# Nanobody substitutions against a Rhizobium DUF736 protein

The target is a DUF736 domain-containing protein from Rhizobium, possibly a single domain of it.

Target sequence: MTTIGKFKKSNNNAFSGGIFTVELQSSDVHIIPFSTPVSANAPSHRVIVGGVEIGVAWTRLAPKDGHYLRLDLDEPSFAAPIYADLFKDQIGEGFTLVLARGATPQGGG

Starting nanobody, numbered sequentially along the chain: QVQLVESGGGLVQAGGSLRLSCAASGFTFSSHNMAWYRQAPGKEREWVAAIFGRTGRTKYADSVKGRFTISRDNAKNTVYLQMNSLKPEDTAVYYCYVSDGEEYWGQGTQVTVSA

Structure prediction before any mutation:
């Protein structure tokens, strides 16, 4: 399990923090929920890096971990899309972004 | 002053095809991710397809994979949704979407698929 970022949750189910990988290095990352009601199959959040939307996130439910966000990020500088999961930390109020591996779908579609 | 204007909706028989267009202005079109959503009466707005502006990669909801194709024409600042093999359950208002720090939605175009 590879940690690539740390976030804090703010009001209205938004998150702010940073992502630090070889391909993406930014402390200006915002994960912002849609204000328009959307269905469960839709992304629940937009992922903004430096003012540019580079991806989206779905709210997912894991049997052991409860709700988490699955991020799908894509930019021309990436060799491939970055898939990552945002989990609440076991201790404290923070959230940890971890690189998704294994059975994670490639390209989404 | 982001503006999105959808067109191309209409009435079509099941099995038929339509192509929706979304003319966009007020932002740098080629660098923004865009998407189509749809909303049937009494239901929440459902995601249909997305296209990443900078890579061109596409994604589709499971219910439309193999039938719908999203594309873009950067010269015309237009996103398209080609809808083939239409079914009555595809009946909805279709909305174009972009994020430029804020959510922007078009006014929608009605698609009605008769049995």
């Amino acid at each position: 399990m590879t940690t690539i970022g740390k976030f804090k949750k703010s009001n209205n189910n938004a998150f702010s923090g940073g992502i630090f990988t070889v391909e993406l290095q930014s402390s200006d990352v915002h994960i912002i929920p849609f204000s328009t009601p959307v269905s469960a199959n839709a992304p629940s959040h937009r992922v903004i890096v430096g003012g540019v939307e580079i991806g989206v996130a779905w709210t997912r439910l894991a049997p052991k971990d409860g709700h988490y966000l699955r991020l799908d990020l894509d930019e021309p500088s990436f060799a491939a899309p970055i898939y990552a999961d945002l989990f609440k930390d076991q201790i404290g109020e923070g959230f940890t972004l971890v690189l998704a591996r294994g059975a994670t779908p490639q390209g989404g579609g | 002053q982001v503006q999105l204007v959808e067109s191309g909706g209409g009435l079509v028989q099941a099995g038929g095809s339509l192509r929706l267009s979304c003319a966009a202005s007020g932002f740098t079109f080629s660098s923004h991710n865009m998407a189509w959503y749809r909303q049937a009466p009494g239901k929440e707005r459902e995601w249909v397809a997305a296209i990443f502006g900078r890579t061109g990669r596409t994604k589709y909801a499971d219910s439309v994979k193999g039938r719908f194709t999203i594309s873009r024409d950067n010269a015309k600042n237009t996103v398209y949704l080609q809808m083939n093999s239409l079914k009555p359950e595809d009946t909805a208002v279709y909305y174009c979407y972009v994020s430029d720090g804020e959510e922007y939605w078009g006014q929608g175009t009605q698609v009605t698929v008769s049995a």

All structures and outcomes here are computed predictions, and none has been confirmed by experiment.

## F52L, R57S and Y97N

In the binder's CDR2, F52 rests against target D74, while R57 forms salt bridges with target D72 and D74 and touches P81. In CDR3, Y97 lies against target F34.

Replacing them with L, S and N is expected to hurt, so the starting nanobody remains the baseline. The variant has no reliable placement. Losing a positive charge beside acidic residues could explain this, as could losing the aromatic rings.

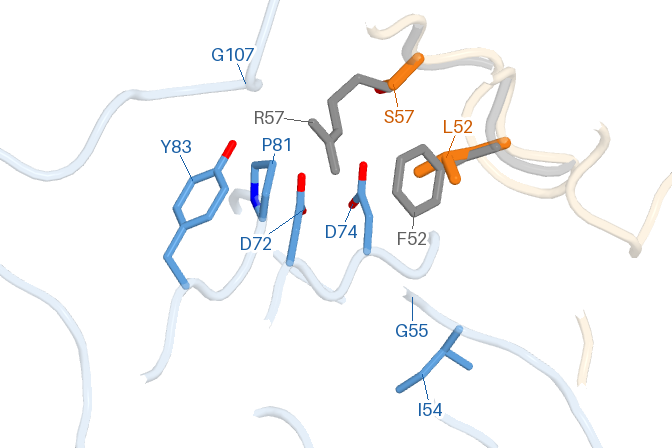
R57S and F52L overlaid on the baseline pose near target D72, D74 and P81, with old side chains gray, new ones orange and target residues blue. Dashes in these pictures mark polar contacts in a single prediction; the description keeps to bonds found in a majority of the models.

## H32F and Y97F

Binder H32, in CDR1, has no steady target contact, and Y97 meets target F34. Both become phenylalanine.

Predicted affinity rises, and this design becomes the baseline. F97 still meets target F34, while F32 makes no steady contact. Binder Y37 gains contact with target V38 and binder R54 with target V52, though binder F52 eases away from D74. A less polar ring may suit F34, but either substitution could be responsible.

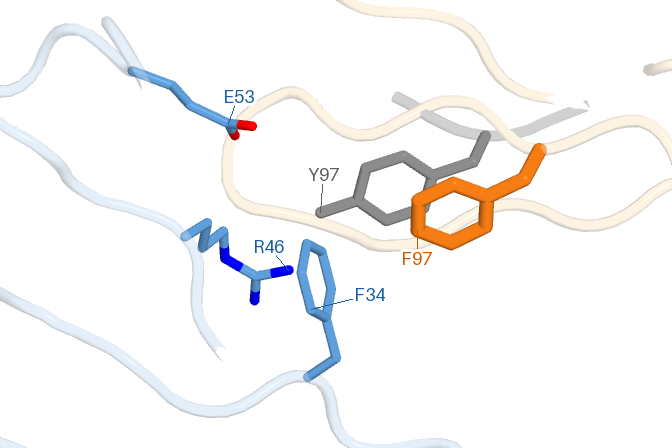
Y97F with target F34, R46 and E53.

## G53L and T55S

Both positions lie in CDR2. Binder G53 has no steady partner, whereas T55 hydrogen-bonds to target D74 and nestles against D74, E75 and P76.

The modelled interface deteriorates sharply, and the pair is dropped. No dependable pose emerges. Serine lacks threonine's methyl group and may fit the site more loosely, but leucine could also disturb the loop.

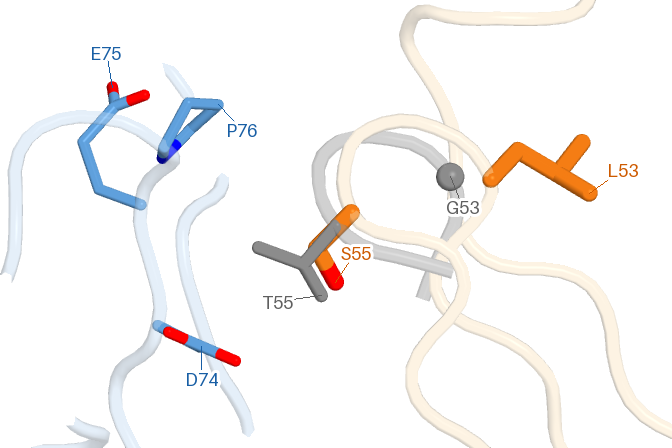
T55S and G53L overlaid on the baseline pose, with target D74, E75 and P76.

## F97Y, S99N and E103A

In CDR3, F97 touches target F34 and S99 hydrogen-bonds to target E53. Binder E103 lies along target F34 and S35, hydrogen-bonds to S35 and its backbone, and forms a salt bridge with target R46.

This design ranks far lower and is set aside. Its position on the target is uncertain. Alanine cannot make the polar bonds of E103, which is a plausible cause, although the other substitutions may contribute.

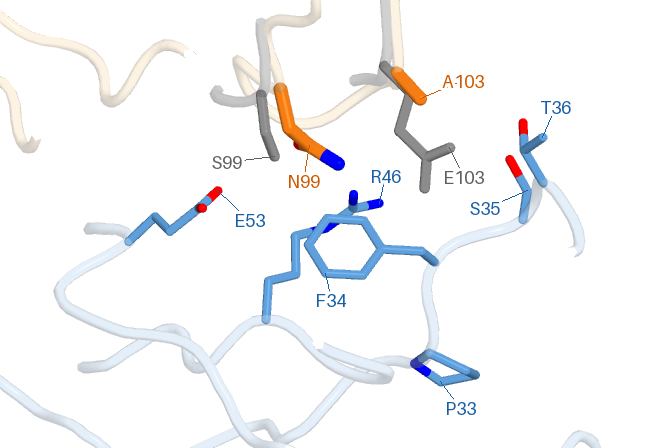
E103A and S99N superimposed on the baseline pose near target F34, S35, R46 and E53.

## T55S, F97Y and D100N

Binder T55 sits against target D74 through P76, F97 touches target F34, and D100 in CDR3 only grazes target E53.

Although each substitution is conservative, predicted affinity falls steeply and the baseline stands. The model cannot place the variant with confidence. T55S and F97Y have each appeared in another lower-ranked design, but neither is isolated.

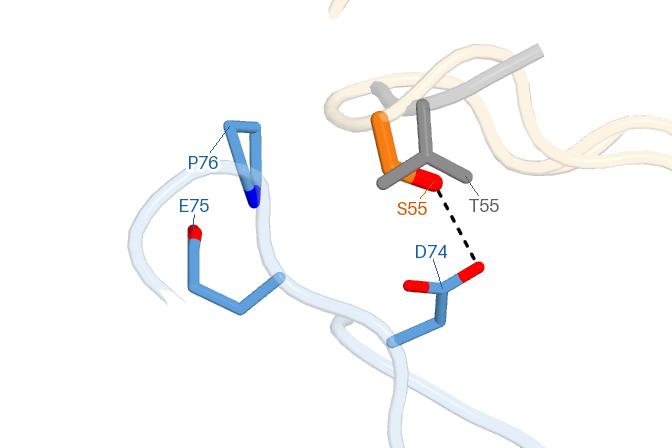
T55S beside target D74, E75 and P76.

## R57H and F97I

Binder R57 pairs with target D72 and D74 and reaches P81, while F97 lies against target F34.

Histidine and isoleucine here are expected to hurt badly, and neither is kept. No clear binding mode appears. Histidine is shorter than arginine and mostly uncharged at neutral pH, so it probably cannot replace the salt bridges. Isoleucine also removes the ring beside F34.

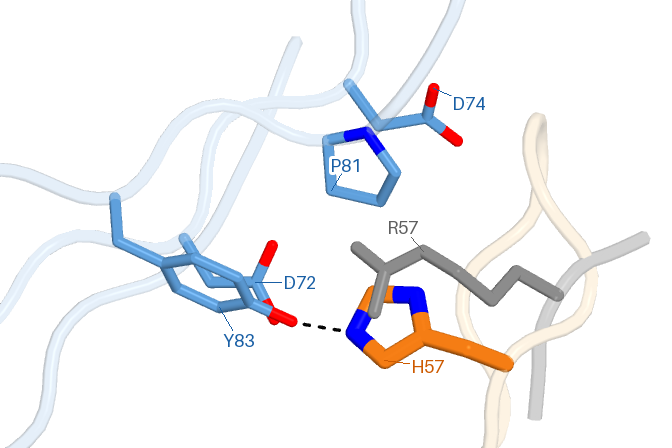
R57H with target D72, D74, P81 and Y83.

## F52R and G101K

In the baseline, binder F52 merely brushes target G55, V56 and D72. The backbone of G101, in CDR3, hydrogen-bonds to target R46.

The modelled interface improves, and both substitutions carry forward. R52 forms a salt bridge with target E53 and a hydrogen bond to its backbone. K101 only skims target R46, whose hydrogen bond passes to the backbone of binder D100. The likeliest gain comes from putting a positive charge within reach of E53, though K101 may share the credit.

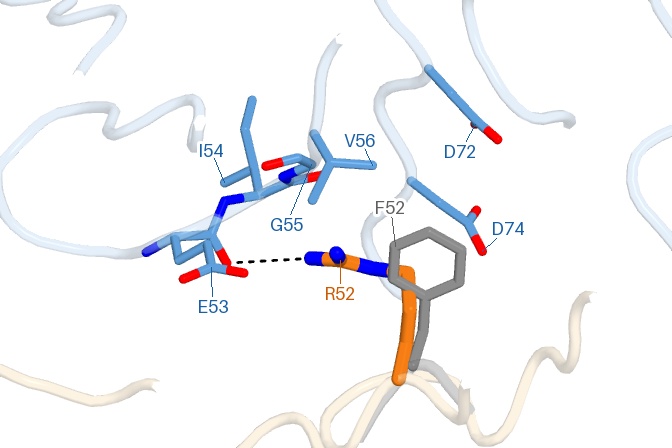
F52R among target E53, I54, G55, V56, D72 and D74.

## N33A and T55S

Binder N33, in CDR1, hydrogen-bonds to target E53. T55 hydrogen-bonds to target D74 and touches E75 and P76.

Predicted affinity drops heavily, leaving the baseline unchanged. The pose is unresolved. Alanine removes a hydrogen-bond donor, but with T55S also present, the result does not show that N33 is required.

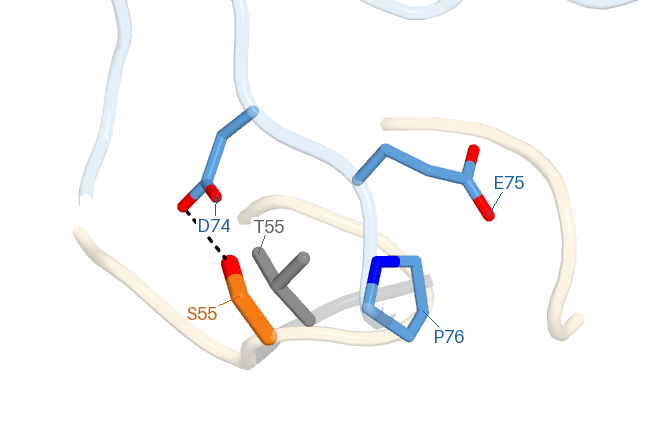
T55S next to target D74, E75 and P76.

## R57G, K59M and F97S

Binder R57 forms salt bridges with target D72 and D74, touches P81 and hydrogen-bonds to Y83. K59, also in CDR2, pairs with target D72 and lies against W58 and Q106. F97 meets target F34.

The design ranks much lower and is discarded, with no trustworthy pose to inspect. It removes the binder charges that pair with D72 along with an aromatic contact, and any of these losses could matter.

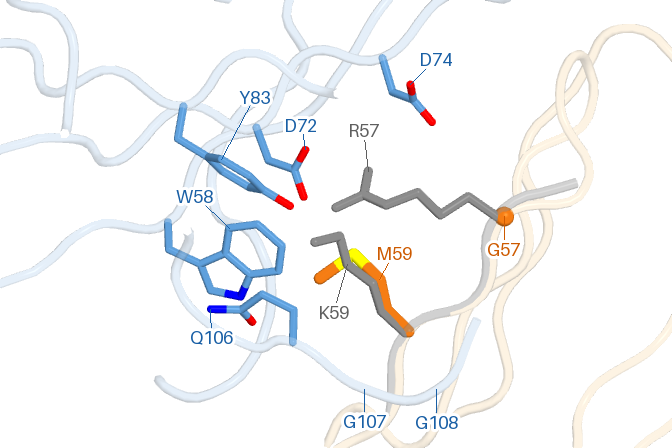
K59M and R57G laid over the baseline pose near target W58, D72, D74 and Y83.

## N33K, T58R and D100E

Binder N33 hydrogen-bonds to target E53, T58 in CDR2 has no steady contact, and the D100 backbone bonds to target R46.

These substitutions are expected to hurt considerably and are not retained. K33 forms a salt bridge with target E53, while binder R52 leaves E53 for target D72 and its backbone. R58 finds no steady partner. E100 keeps the backbone bond to target R46, and binder S99 adds one. Lysine may be displacing R52, so a new salt bridge need not be a net gain.

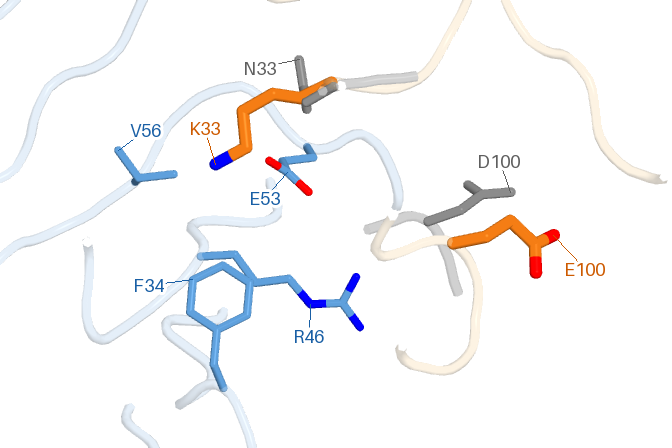
N33K and D100E with target F34, R46, E53 and V56.

## R54S and R57S

These CDR2 arginines face acidic residues. Binder R54 pairs with target E75 and touches V52 and P76, while R57 pairs with target D72 and D74.

With serine at both, the modelled interface deteriorates severely, and the baseline holds. The nanobody has no convincing placement. Short, neutral side chains probably cannot complement this acidic patch.

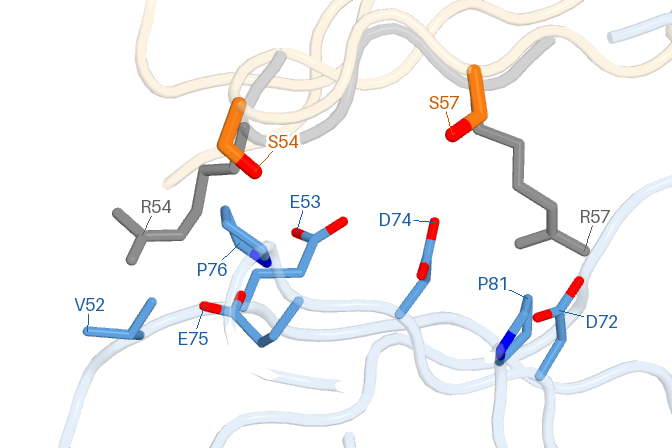
R57S and R54S overlaid on the baseline pose near target D72, D74, E75 and P76.

## N33R, R52H and E103L

Binder N33 and R52 both bond to target E53. E103 lies along target F34 and hydrogen-bonds to S35.

Predicted affinity falls a long way, so the design is dropped. Its pose cannot be trusted. Histidine probably weakens the pairing with E53, and leucine cannot make glutamate's hydrogen bonds, but the separate effects are unknown.

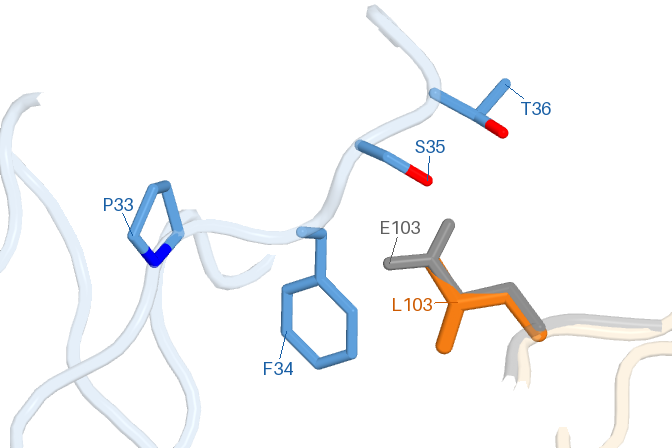
E103L superimposed on the baseline pose beside target P33, F34, S35 and T36.

## R52F, T55S and D100T

Binder R52 pairs with target E53, T55 fits against target D74 through P76, and the D100 backbone bonds to target R46.

This combination ranks far below the baseline and is not kept. F52 rests on target G55 and loses the bonds to E53. S55 keeps its hydrogen bond to target D74 but loses E75 and P76, suggesting that threonine's methyl group helps fill this site. T100 preserves the backbone bond, and binder S99 gains contact with target F34.

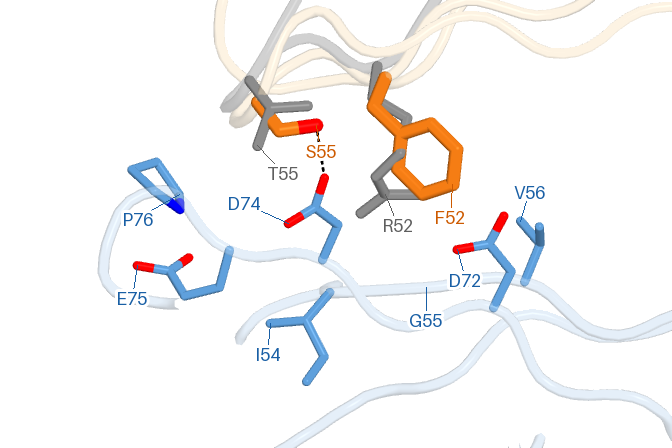
R52F and T55S with target G55, D72, D74, E75 and P76.

## R52F, T55S and D100N

The same binder residues change: R52 at target E53, T55 at target D74 through P76, and D100 at target R46. Position 100 now takes asparagine.

The design is expected to hurt, and the baseline stays. F52 only brushes target I54, G55 and D72, S55 retains just its hydrogen bond to D74, and binder W47 loses its packing against target N41. N100 keeps the backbone bond. The penalty is smaller than with T100, a difference the contacts do not explain.

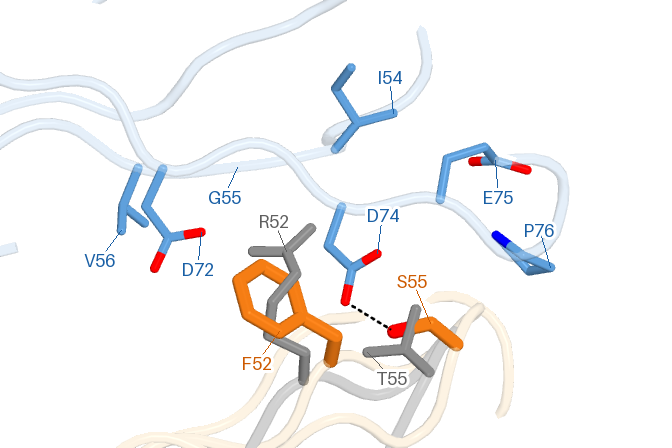
R52F and T55S near target I54, G55, D72 and D74.

## R52F and F97Y

These substitutions restore starting residues where binder R52 bonds to target E53 and F97 touches target F34.

Predicted affinity falls, and neither reversion is adopted. F52 lies against target D74, and Y97 still meets F34. Binder E103 gains contact with target R46, while W47 loses packing against target N41. Since the F34 contact survives, losing the E53 bonds is the more evident explanation, though tyrosine's hydroxyl may also cost something.

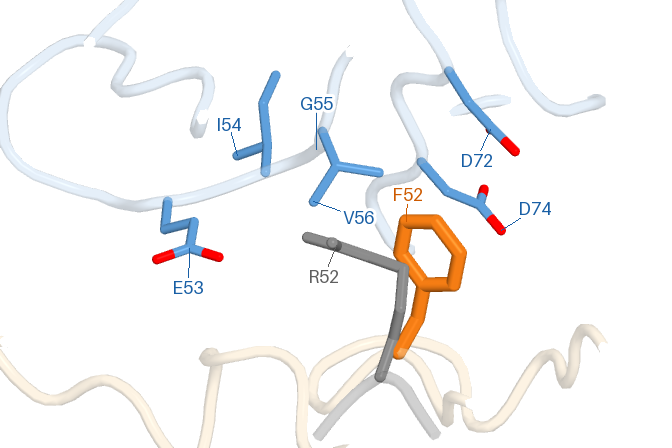
R52F with target E53, G55, D72 and D74.

## S31I, G53I and D100S

Binder S31 in CDR1 and G53 in CDR2 have no steady contacts. D100 bonds to target R46 through its backbone.

The modelled interface improves greatly, making this the baseline. Neither isoleucine makes steady target contact, and S100 keeps the backbone bond. Binder F32 now lies against target V52 and E53, and E103 packs against target R46. Binder N33 loses its bond to target E53, and R54 loses packing against target V52 and E75 while keeping its salt bridge.

The isoleucines may reshape the loops so that F32 reaches the target, and S100 may ease repulsion near target E53. No substitution is isolated, but bulk at binder position 53 is evidently tolerable here, despite the earlier G53L design.

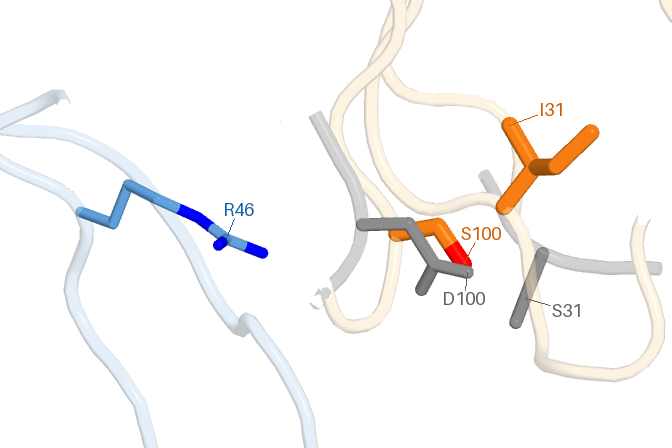
D100S and S31I with target R46.

## The overall best design

The best design carries S31I, H32F, F52R, G53I, Y97F, D100S and G101K. It ranks far higher than the start, with a confidently predicted interface.

Final sequence: QVQLVESGGGLVQAGGSLRLSCAASGFTFSIFNMAWYRQAPGKEREWVAAIRIRTGRTKYADSVKGRFTISRDNAKNTVYLQMNSLKPEDTAVYYCFVSSKEEYWGQGTQVTVSA

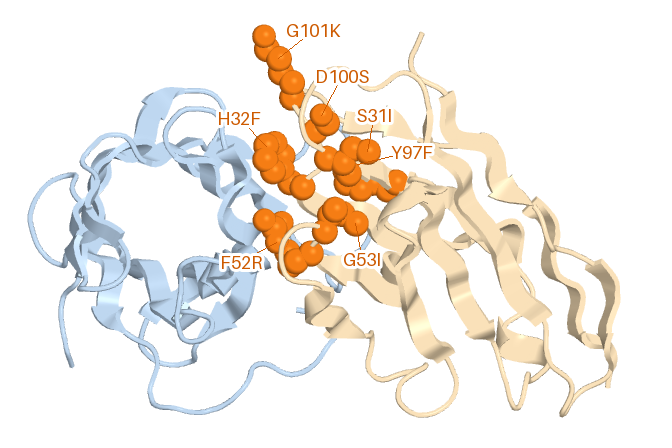
The whole final complex, with the target pale blue, the binder pale orange and side chains that differ from the start as orange spheres.

## What this target wants from a binder

The predictions favor long, positive CDR2 side chains facing the target's acidic residues: R52 for E53, R54 for E75, R57 for D72 and D74, and K59 for D72. They also favor threonine at binder 55, which combines a hydrogen bond to target D74 with a close fit against E75 and P76.

Phenylalanine suits binder 97, against target F34, and binder 32, against target V52 and E53. In CDR3, S99 bonds to target E53, the backbone at 100 bonds to target R46, and E103 engages target S35 and R46. Framework residues Y37, E44, R45 and W47 meet the target loop from V38 to P43, although their importance is untested.

The predictions disfavor removing the CDR2 charges, T55S, nonaromatic residues at binder 97, nonpolar residues at 103 and a competing positive charge at 33. Because every design combines substitutions, each of these preferences remains an inference.